Interviewer: What surface does the binder cover on this target?

Designer: A patch of helices and neighbouring loops, with both hydrophobic and charged side chains, on a Flavobacteriales protein annotated as 3-oxoacyl-ACP synthase. The sequence may be just one domain.

Interviewer: The target sequence is: MKNLKDLLFDHCENNINSKLKNYLKIDQELFKSLNEETKSSAGDKHETTRAMIQIEREKNSNRIKEIERLKKNLVLVKSVKPNNLDVKIGSIIFTTTKNYFISISSEIYKSNTNKIYCISPNSPIAKEYLGKKNGDIITFNKVKSRIEKII

The starting binder, a nanobody, is: QVQLQESGGGLVQPGGSLRLSCAASGDISSIDNVGWYRQAPGHQRELVAVKTKDGITYYTESVKGRFTISRDNARKMVYLQMNSLKPEDTAVYYCNADNFNPSYYYDYVDDYWGQGTQVTVSS

Co-folded model of the target and the binder:
């Protein structure tokens, strides 16, 4: 039986893999577009179009490199032993307002019993929570929240 | 500053084995993570294996049970033992090191890369 942390890791993994699949598809489409311009090349207009396609391929390649880094980071966060003492990367935080999972930025996790915002440790909200303990009060964007449980 | 150099690549038949080596020019005992990536022609670079200094390992699904990552901090070496090689394993293999540690927050995490070594698996 999977616990909540396993479900959140699966959720984040599925999100990463979906993004990677999409970016790889975009690269294939841009590669096809580049080949079409090369085959029909004539004059400076086609060179400018090819240059624009190559710029987009480089931007997309950088997105893929970021996804690879996030995938490695998620693997390493998953290896961290459970800690309920203070908020760290990999923590699930239950508060009086919103619940958070600090690992990578991802789609909100929704189940019948849980609504959990998946956030990056570098996000402003995560920086407010990192290092805090059960019972601590955090104010963010004028909203006051008390930490009720850390997993 | 750590500089990495891979060796041990080559041509091998399907089912064969290779051992990749990665020599570091600096002290890797303080480096949290060492790893191997690969890039096949026409594909994006992908993570193959990671080993932390605490001994935790990760392998991508396509290599589990066939590949083994190891590190020898005293000799400043990282290894990838590759067994039961398949044509799909054909790629340039890159050694990588970084200091990402989920127990700490960092403003920056530098990483280090080798130049790569070619592995070709064909009959």
């Amino acid at each position: 039986m999977k616990n909540l942390k396993d479900l959140l890791f699966d959720h984040c993994e599925n999100n990463i893999n979906s993004k990677l699949k999409n970016y790889l598809k975009i690269d294939q489409e841009l590669f096809k577009s580049l080949n079409e311009e090369t085959k029909s090349s004539a004059g400076d207009k086609h060179e400018t179009t090819r240059a624009m396609i190559q710029i987009e391929r480089e931007k997309n390649s950088n997105r893929i490199k970021e996804i690879e880094r996030l995938k490695k980071n998620l693997v390493l966060v998953k290896s961290v032993k459970p800690n309920n003492l203070d908020v760290k990367i990999g923590s699930i935080i239950f508060t009086t307002t919103k619940n958070y999972f600090i690992s990578i930025s991802s789609e909100i996790y929704k189940s019948n019993t849980n609504k959990i915002y998946c956030i990056s440790p570098n996000s402003p909200i995560a920086k407010e929570y990192l290092g805090k303990k059960n019972g601590d009060i955090i104010t963010f964007n004028k909203v006051k929240s008390r930490i009720e449980k850390i997993i | 500053q750590v500089q990495l150099q891979e060796s041990g690549g080559g041509l091998v038949q399907p089912g064969g084995s290779l051992r990749l080596s990665c020599a570091a020019s600096g002290d890797i005992s303080s480096i949290d993570n060492v790893g191997w990536y690969r890039q096949a022609p026409g594909h994006q670079r992908e993570l193959v294996a990671v080993k932390t200094k605490d001994g935790i390992t990760y392998y991508t699904e396509s290599v589990k049970g066939r590949f083994t990552i190891s590190r020898d901090n005293a000799r400043k070496m990282v290894y990838l033992q590759m067994n039961s090689l398949k044509p799909e394993d054909t790629a340039v293999y890159y050694c990588n090191a970084d200091n990402f540690n989920p127990s700490y927050y960092y403003d920056y995490v530098d990483d280090y890369w080798g130049q790569g070594t070619q592995v070709t698996v064909s009959s």

How should we read the comparisons?

Designer: Every structure and every change in binding is a computed prediction, with nothing measured. Each mutant is built on and compared with the template, the best design so far. Numbering runs sequentially along each chain, following no antibody scheme.

Interviewer: What happens with binder edits Ile56→Leu in CDR2 and Asp98→Ala in CDR3?

Designer: The starting design has no reliable placement on the target, so neither old residue has assignable contacts. The pair is predicted to be harmful. The mutant cannot be placed reliably either, leaving no structural explanation.

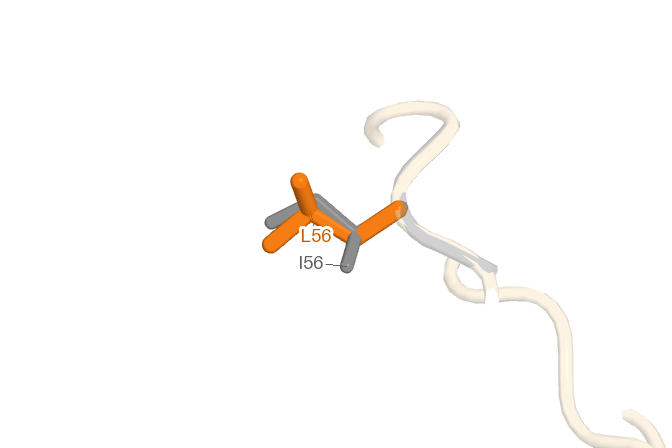
Ile56→Leu, with the old side chain gray and the new orange; target residues, blue in close-ups, are too distant to appear here. In every panel, a dashed line is a polar contact in that particular model; only those that persist from model to model count as bonds in the text.

Interviewer: And Ile56→Arg, with Phe100→Tyr and Pro102→Ser in CDR3?

Designer: Again the original contacts are unknown. These edits are predicted to be harmful, and the binder's position stays too uncertain to say why.

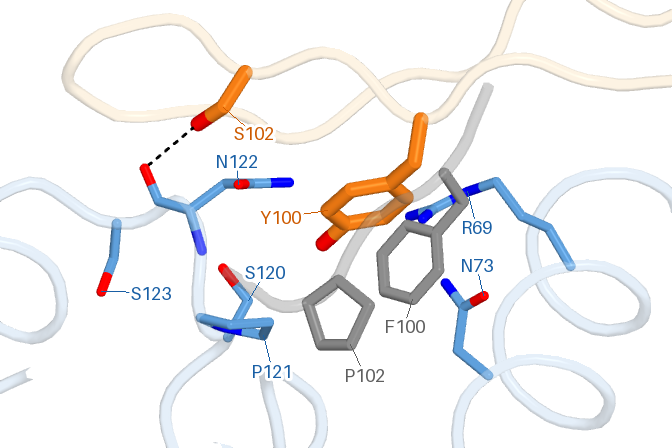
Phe100→Tyr and Pro102→Ser near target Arg69, Asn73, Pro121 and Asn122, with the old binder laid onto the new pose.

Interviewer: What about Asn33→Lys, Tyr58→Arg and Tyr105→Phe, one in each CDR?

Designer: None of the old residues has a known partner. The combination is predicted to be harmful, still without a trustworthy pose. The starting design remains the template.

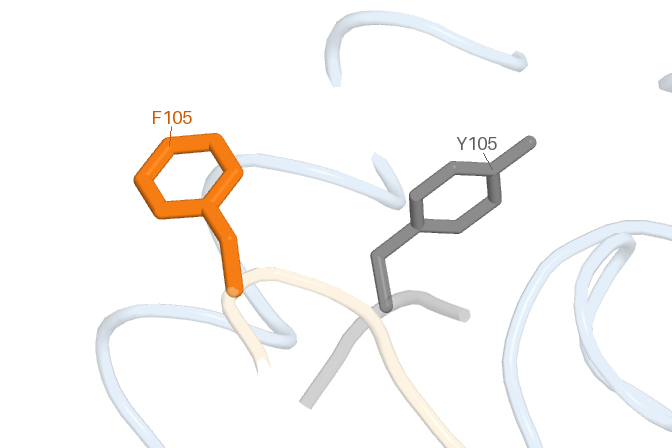
Tyr105→Phe, with the old binder laid onto the new pose and no target residue nearby.

Interviewer: How do Asp32→Asn in CDR1 and Tyr106→Leu in CDR3 fare?

Designer: Their earlier contacts are likewise undefined. Together they are predicted to be very helpful, and this mutant becomes the template. The binder now has a credible pose, yet Asn32 makes no lasting contact and Leu106 only grazes target Asn122, so their contacts don't explain the gain.

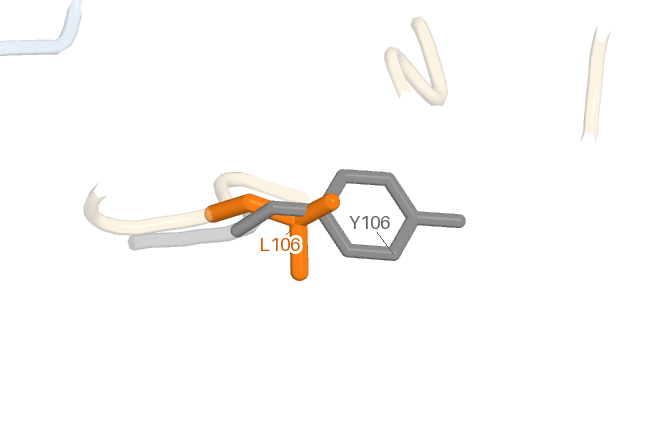
Tyr106→Leu, with no target residue close enough to draw.

Interviewer: Suppose we take Tyr58→Phe, Ser103→Lys and Tyr105→Ile?

Designer: Binder Tyr58 rests on target Val75, Ser103 brushes target Val80 and Lys88, and Tyr105 lies against target Ile89, Pro121, Lys127 and Leu130. The set is predicted to be harmful. Phe58 keeps its partner, but Lys103 has no steady one and Ile105 retains only target Leu130. Losing the broad ring at 105 may be the main cost.

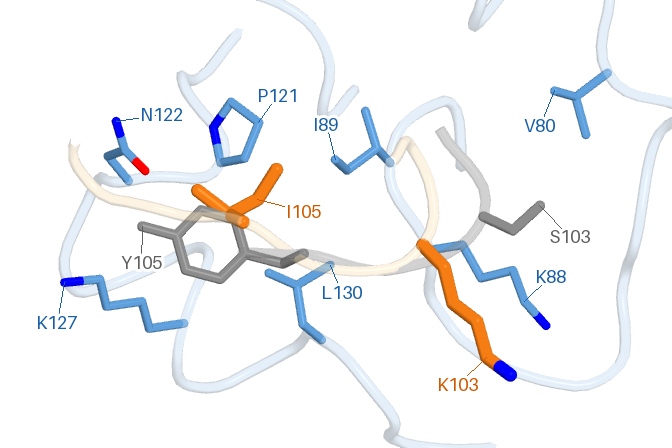
Tyr105→Ile and Ser103→Lys beside target Val80, Lys88, Ile89, Pro121 and Leu130.

Interviewer: What of Asp98→Glu with Leu106→Tyr?

Designer: Binder Asp98 forms a salt bridge with target Lys72, while Leu106 skims target Asn122. This pair is predicted to be very harmful, and the pose becomes unreliable. Glutamate keeps the charge but adds a carbon, so the bridge may be sensitive to length, though the edit at 106 could also be responsible.

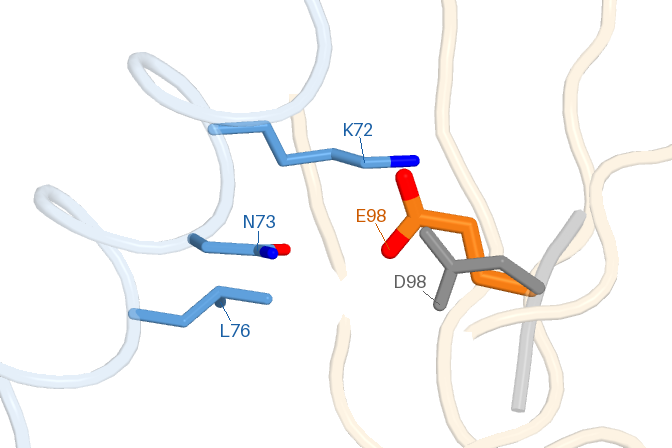
Asp98→Glu near target Lys72, Asn73 and Leu76, with the mutant laid onto the template's pose.

Interviewer: And Asp98→Pro, Tyr104→His and Tyr105→Thr?

Designer: Asp98 holds that bridge, Tyr104 lightly touches target Ile89, and Tyr105 covers the patch around target Pro121. Replacing all three is predicted to be severely harmful. No dependable pose remains. Proline removes the charge and restricts the backbone, while threonine offers little packing surface; either could matter.

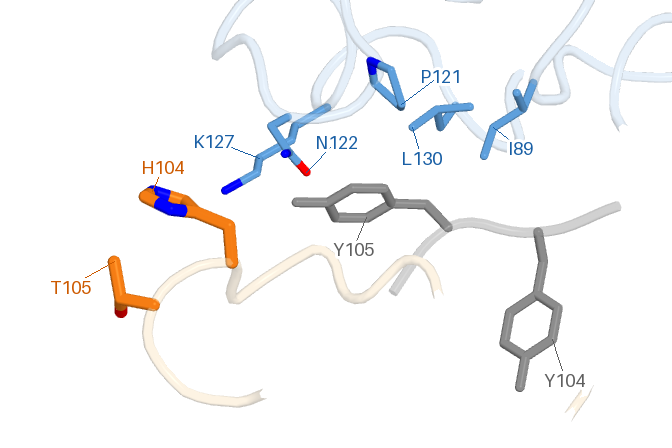
Tyr105→Thr and Tyr104→His near target Ile89, Pro121, Lys127 and Leu130, with the mutant laid onto the template's pose.

Interviewer: What comes of Val50→Ile in CDR2, Asp98→Asn and Ser103→Asn?

Designer: Val50 sits against target Lys72 and Leu76, Asp98 pairs with that lysine, and Ser103 brushes target Val80 and Lys88. The edits are predicted to be very harmful, leaving the binder without a clear placement. Neutralising Asp98 is a plausible cause, although it is not isolated here.

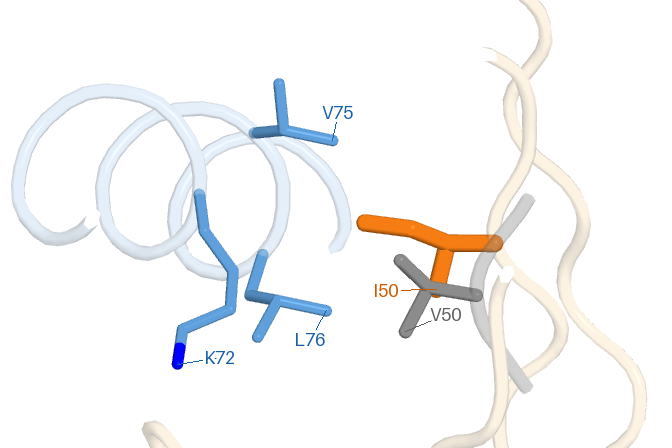
Val50→Ile beside target Lys72, Val75 and Leu76.

Interviewer: How about Asn33→Met, Tyr105→Trp and Asp107→Asn?

Designer: Asn33 leans on target Leu76, Tyr105 covers its loop patch, and Asp107 just reaches target Asn122 and Lys127. This combination is predicted to be harmful. The binder shifts: Met33 meets target Lys72 and Leu76, Asn107 grazes target Asn122, and Trp105 lies on target Asn73, Val77, Ile89 and Pro121, with a backbone hydrogen bond to Asn122. Binder Arg45 loses its salt bridge to target Glu68, which the new contacts may not repay.

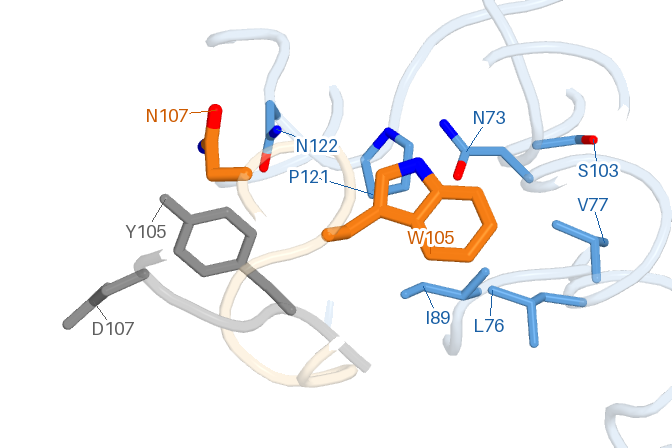
Tyr105→Trp and Asp107→Asn near target Asn73, Val77, Ile89 and Asn122, with the old binder laid onto the new pose.

Interviewer: What do Ser103→Gly, Tyr104→Gly and Leu106→Tyr do?

Designer: The old contacts are all faint: Ser103 with target Val80 and Lys88, Tyr104 with target Ile89, and Leu106 with target Asn122. The trio is predicted to be very helpful and is carried into the template. Both glycines form backbone-to-backbone hydrogen bonds with target Ile89, which Tyr106 grazes. Binder Tyr105 leaves target Pro121 for Asp86 and Lys88, hydrogen bonding to the aspartate. Glycine's flexibility and lack of bulk probably let the two backbones meet, outweighing a lost hydrogen bond between binder Asn96 and target Lys72.

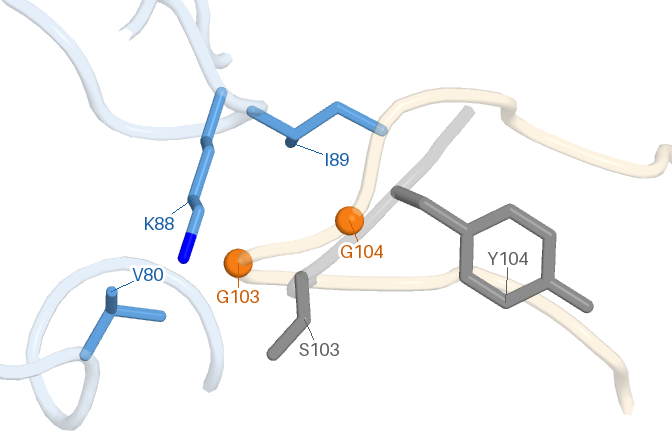
Ser103→Gly and Tyr104→Gly beside target Val80, Lys88 and Ile89.

Interviewer: And Ile56→Val with Phe100→Trp?

Designer: Ile56 contacts target Ser79, and Phe100 nestles among target Asn73, Leu76, Val77 and Ile89. The pair is predicted to be harmless, with no real gain, so the template stays. Val56 only skims its partner. Trp100 keeps the old contacts, adds target Ser103 and Pro121, and hydrogen bonds to the backbone of target Asn73. The pocket seems to accept a larger ring, though extra contacts need not mean a better design.

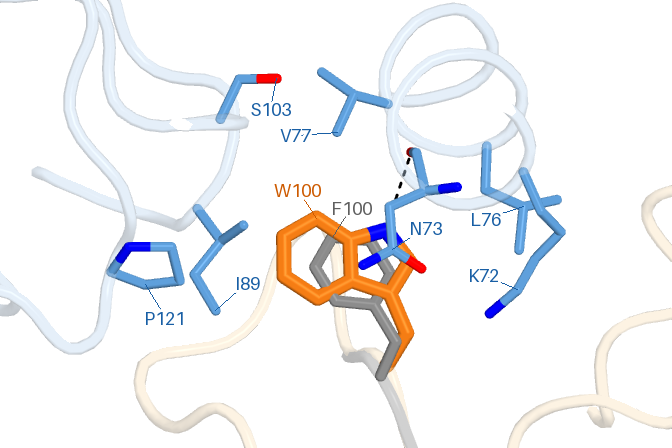
Phe100→Trp among target Asn73, Leu76, Val77, Ile89 and Pro121.

Interviewer: What about Phe100→Tyr, Pro102→Thr and Gly104→Leu?

Designer: Phe100 fills that pocket, Pro102 rests on target Leu76 and Val77, and Gly104 bonds to target Ile89. These edits are predicted to be strongly harmful, and no reliable pose survives. A hydroxyl may be unwelcome in the largely hydrophobic pocket, or losing proline and glycine may reshape the loop.

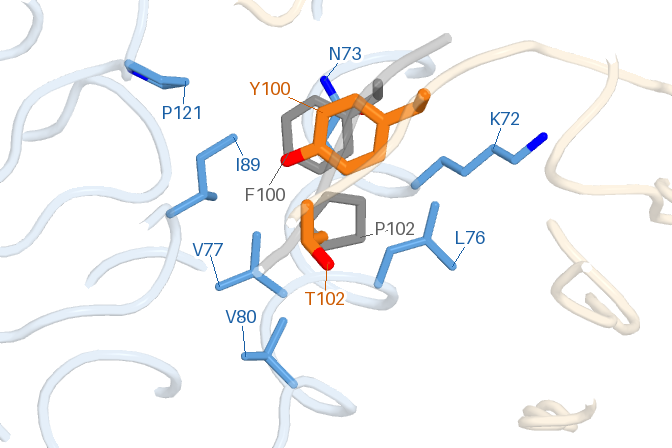
Phe100→Tyr and Pro102→Thr near target Asn73, Leu76, Val77, Val80 and Ile89.

Interviewer: How do Phe100→Ile and Gly103→Gln compare?

Designer: They replace the ring in the pocket and the other glycine bonded to target Ile89. That is predicted to be very harmful. In a shifted pose, Ile100 merely brushes target Arg69, Lys72 and Asn73, and Gln103 grazes target Ile89. Both backbone bonds vanish, as does Tyr105's hold on target Asp86, suggesting that these contacts depend on one another.

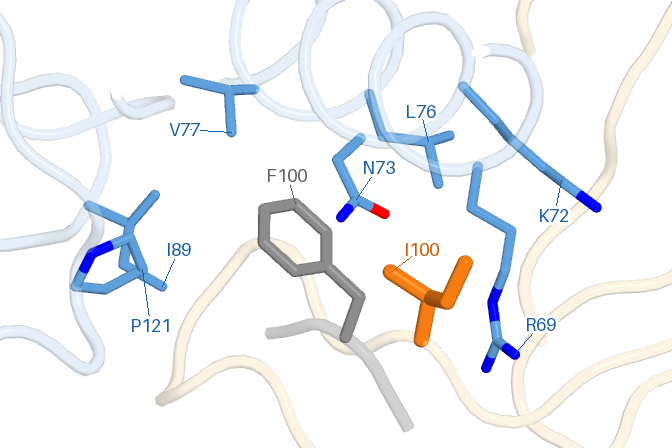
Phe100→Ile near target Arg69, Lys72, Asn73, Leu76 and Ile89.

Interviewer: And Val50→Leu with Tyr105→Val?

Designer: Val50 touches target Lys72 and Leu76; Tyr105 lies against target Asp86, Lys88 and Gly131, hydrogen bonding to the first. The change is predicted to be harmful. Leu50 adds target Val75, but binder Leu47 loses target Lys72, and Val105 reaches only target Leu130 and Gly131. Valine probably lacks the reach and polar tip that suit this site.

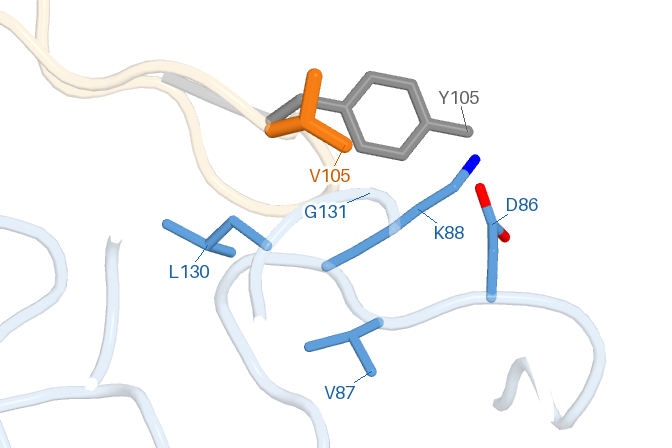
Tyr105→Val beside target Asp86, Lys88, Leu130 and Gly131.

Interviewer: What happens with Asn32→Asp and, in CDR3, Tyr108→Arg?

Designer: Neither old residue contacts the target consistently. The pair is predicted to be helpful and joins the template. The new residues have no steady contacts either. However, binder Asp107 trades packing against target Pro121 for a salt bridge with target Arg69 and a backbone hydrogen bond to target Asn122, while Pro102 gains target Val80. The benefit looks indirect, perhaps through loop shape.

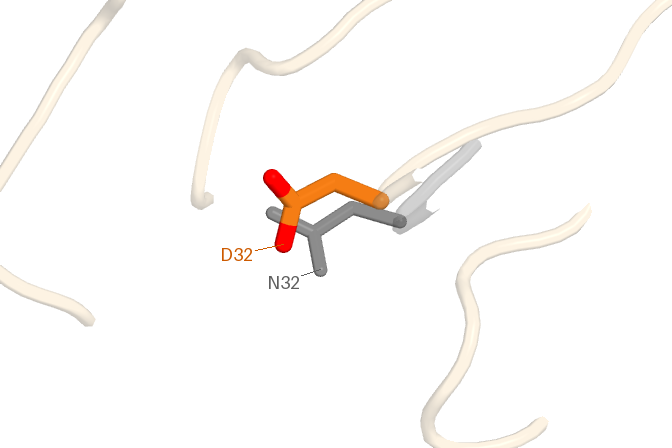
Asn32→Asp, with no target residue close enough to draw.

Interviewer: What of Ile56→Ala, Tyr58→Asp and Phe100→Tyr?

Designer: Ile56 now skims target Ser79 and Val80, Tyr58 covers target Val75, and Phe100 occupies its pocket. The set is predicted to be very harmful, with the placement becoming uncertain. Tyrosine at 100 is again suspect, but so is putting a charge beside a hydrophobic valine.

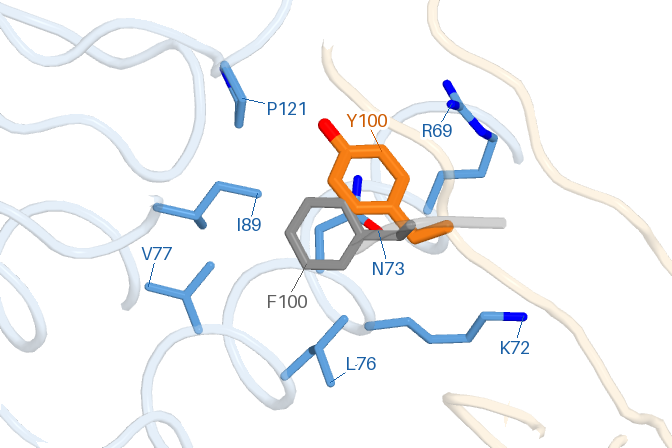
Phe100→Tyr among target Asn73, Leu76, Val77 and Ile89.

Interviewer: How about Tyr58→Asn, Tyr106→Trp and Val109→Glu?

Designer: Tyr58 rests on target Val75; in CDR3, Tyr106 grazes target Ile89, and Val109 brushes target Arg69 and Asn122. Together the edits are predicted to be harmful. Yet Asn58 keeps its partner and hydrogen bonds to target Ser79, Trp106 retains its light touch, and Glu109 presses against both partners, hydrogen bonding to target Asn122. The contacts don't account for the loss.

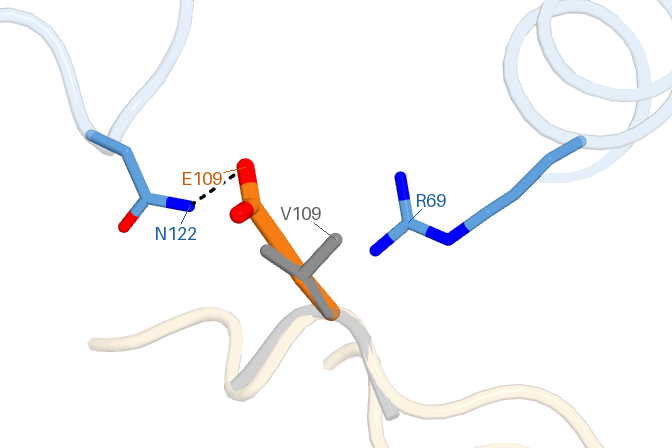
Val109→Glu beside target Arg69 and Asn122.

Interviewer: And Phe100→Asn with Tyr105→Val?

Designer: Phe100 sits in the pocket by target Leu76, and Tyr105 holds target Asp86, Lys88 and Gly131. Removing both rings is predicted to be severely harmful. The binder moves, Asn100 hydrogen bonds to target Asn73, Val105 has no stable partner, and Gly103 loses its bond to target Ile89. A small polar side chain apparently cannot replace the aromatic packing.

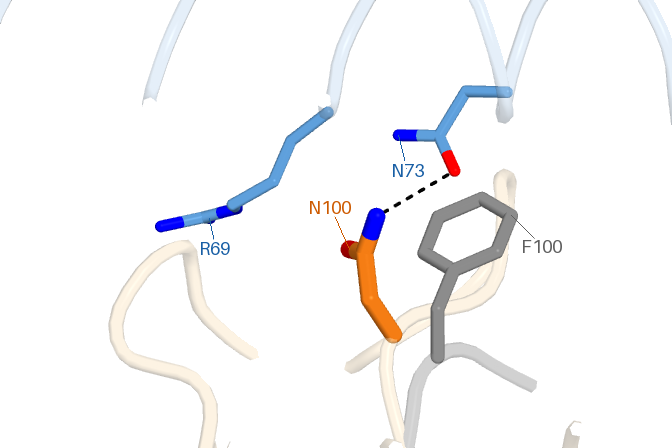
Phe100→Asn near target Arg69 and Asn73, with the old binder laid onto the new pose.

Interviewer: Which design comes out best overall?

Designer: The template that gained Asn32→Asp and Tyr108→Arg, predicted to be far better than the start, with a confidently modelled interface. Positions 32 and 106 have reverted, so its net edits are Ser103→Gly, Tyr104→Gly and Tyr108→Arg.

Its sequence is: QVQLQESGGGLVQPGGSLRLSCAASGDISSIDNVGWYRQAPGHQRELVAVKTKDGITYYTESVKGRFTISRDNARKMVYLQMNSLKPEDTAVYYCNADNFNPGGYYDRVDDYWGQGTQVTVSS

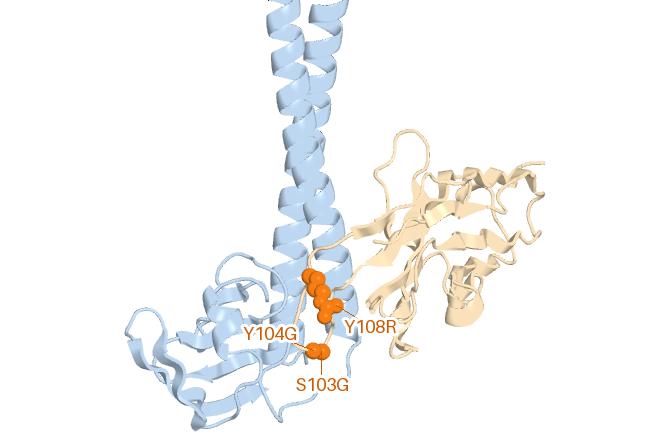
The whole final complex, with the target pale blue, the binder pale orange and side chains differing from the start as orange spheres.

Interviewer: So what does this target want from a binder?

Designer: The predictions favor an interface led by CDR3: phenylalanine or tryptophan at 100 against target Leu76, Val77 and Ile89, proline at 102, glycines at 103 and 104 to meet the backbone of target Ile89, and tyrosine at 105 to reach target Asp86. Binder Asp98, Asp107 and Arg45 pair with target Lys72, Arg69 and Glu68 respectively. Binder Val50 and Tyr58, with framework Tyr37, Gln44 and Leu47, add packing along the helices.

The predictions disfavor replacing Asp98 or Tyr105, smaller or hydroxyl-bearing residues at 100, and bulk at 103 or 104. Since every mutant combines edits, each preference remains an inference.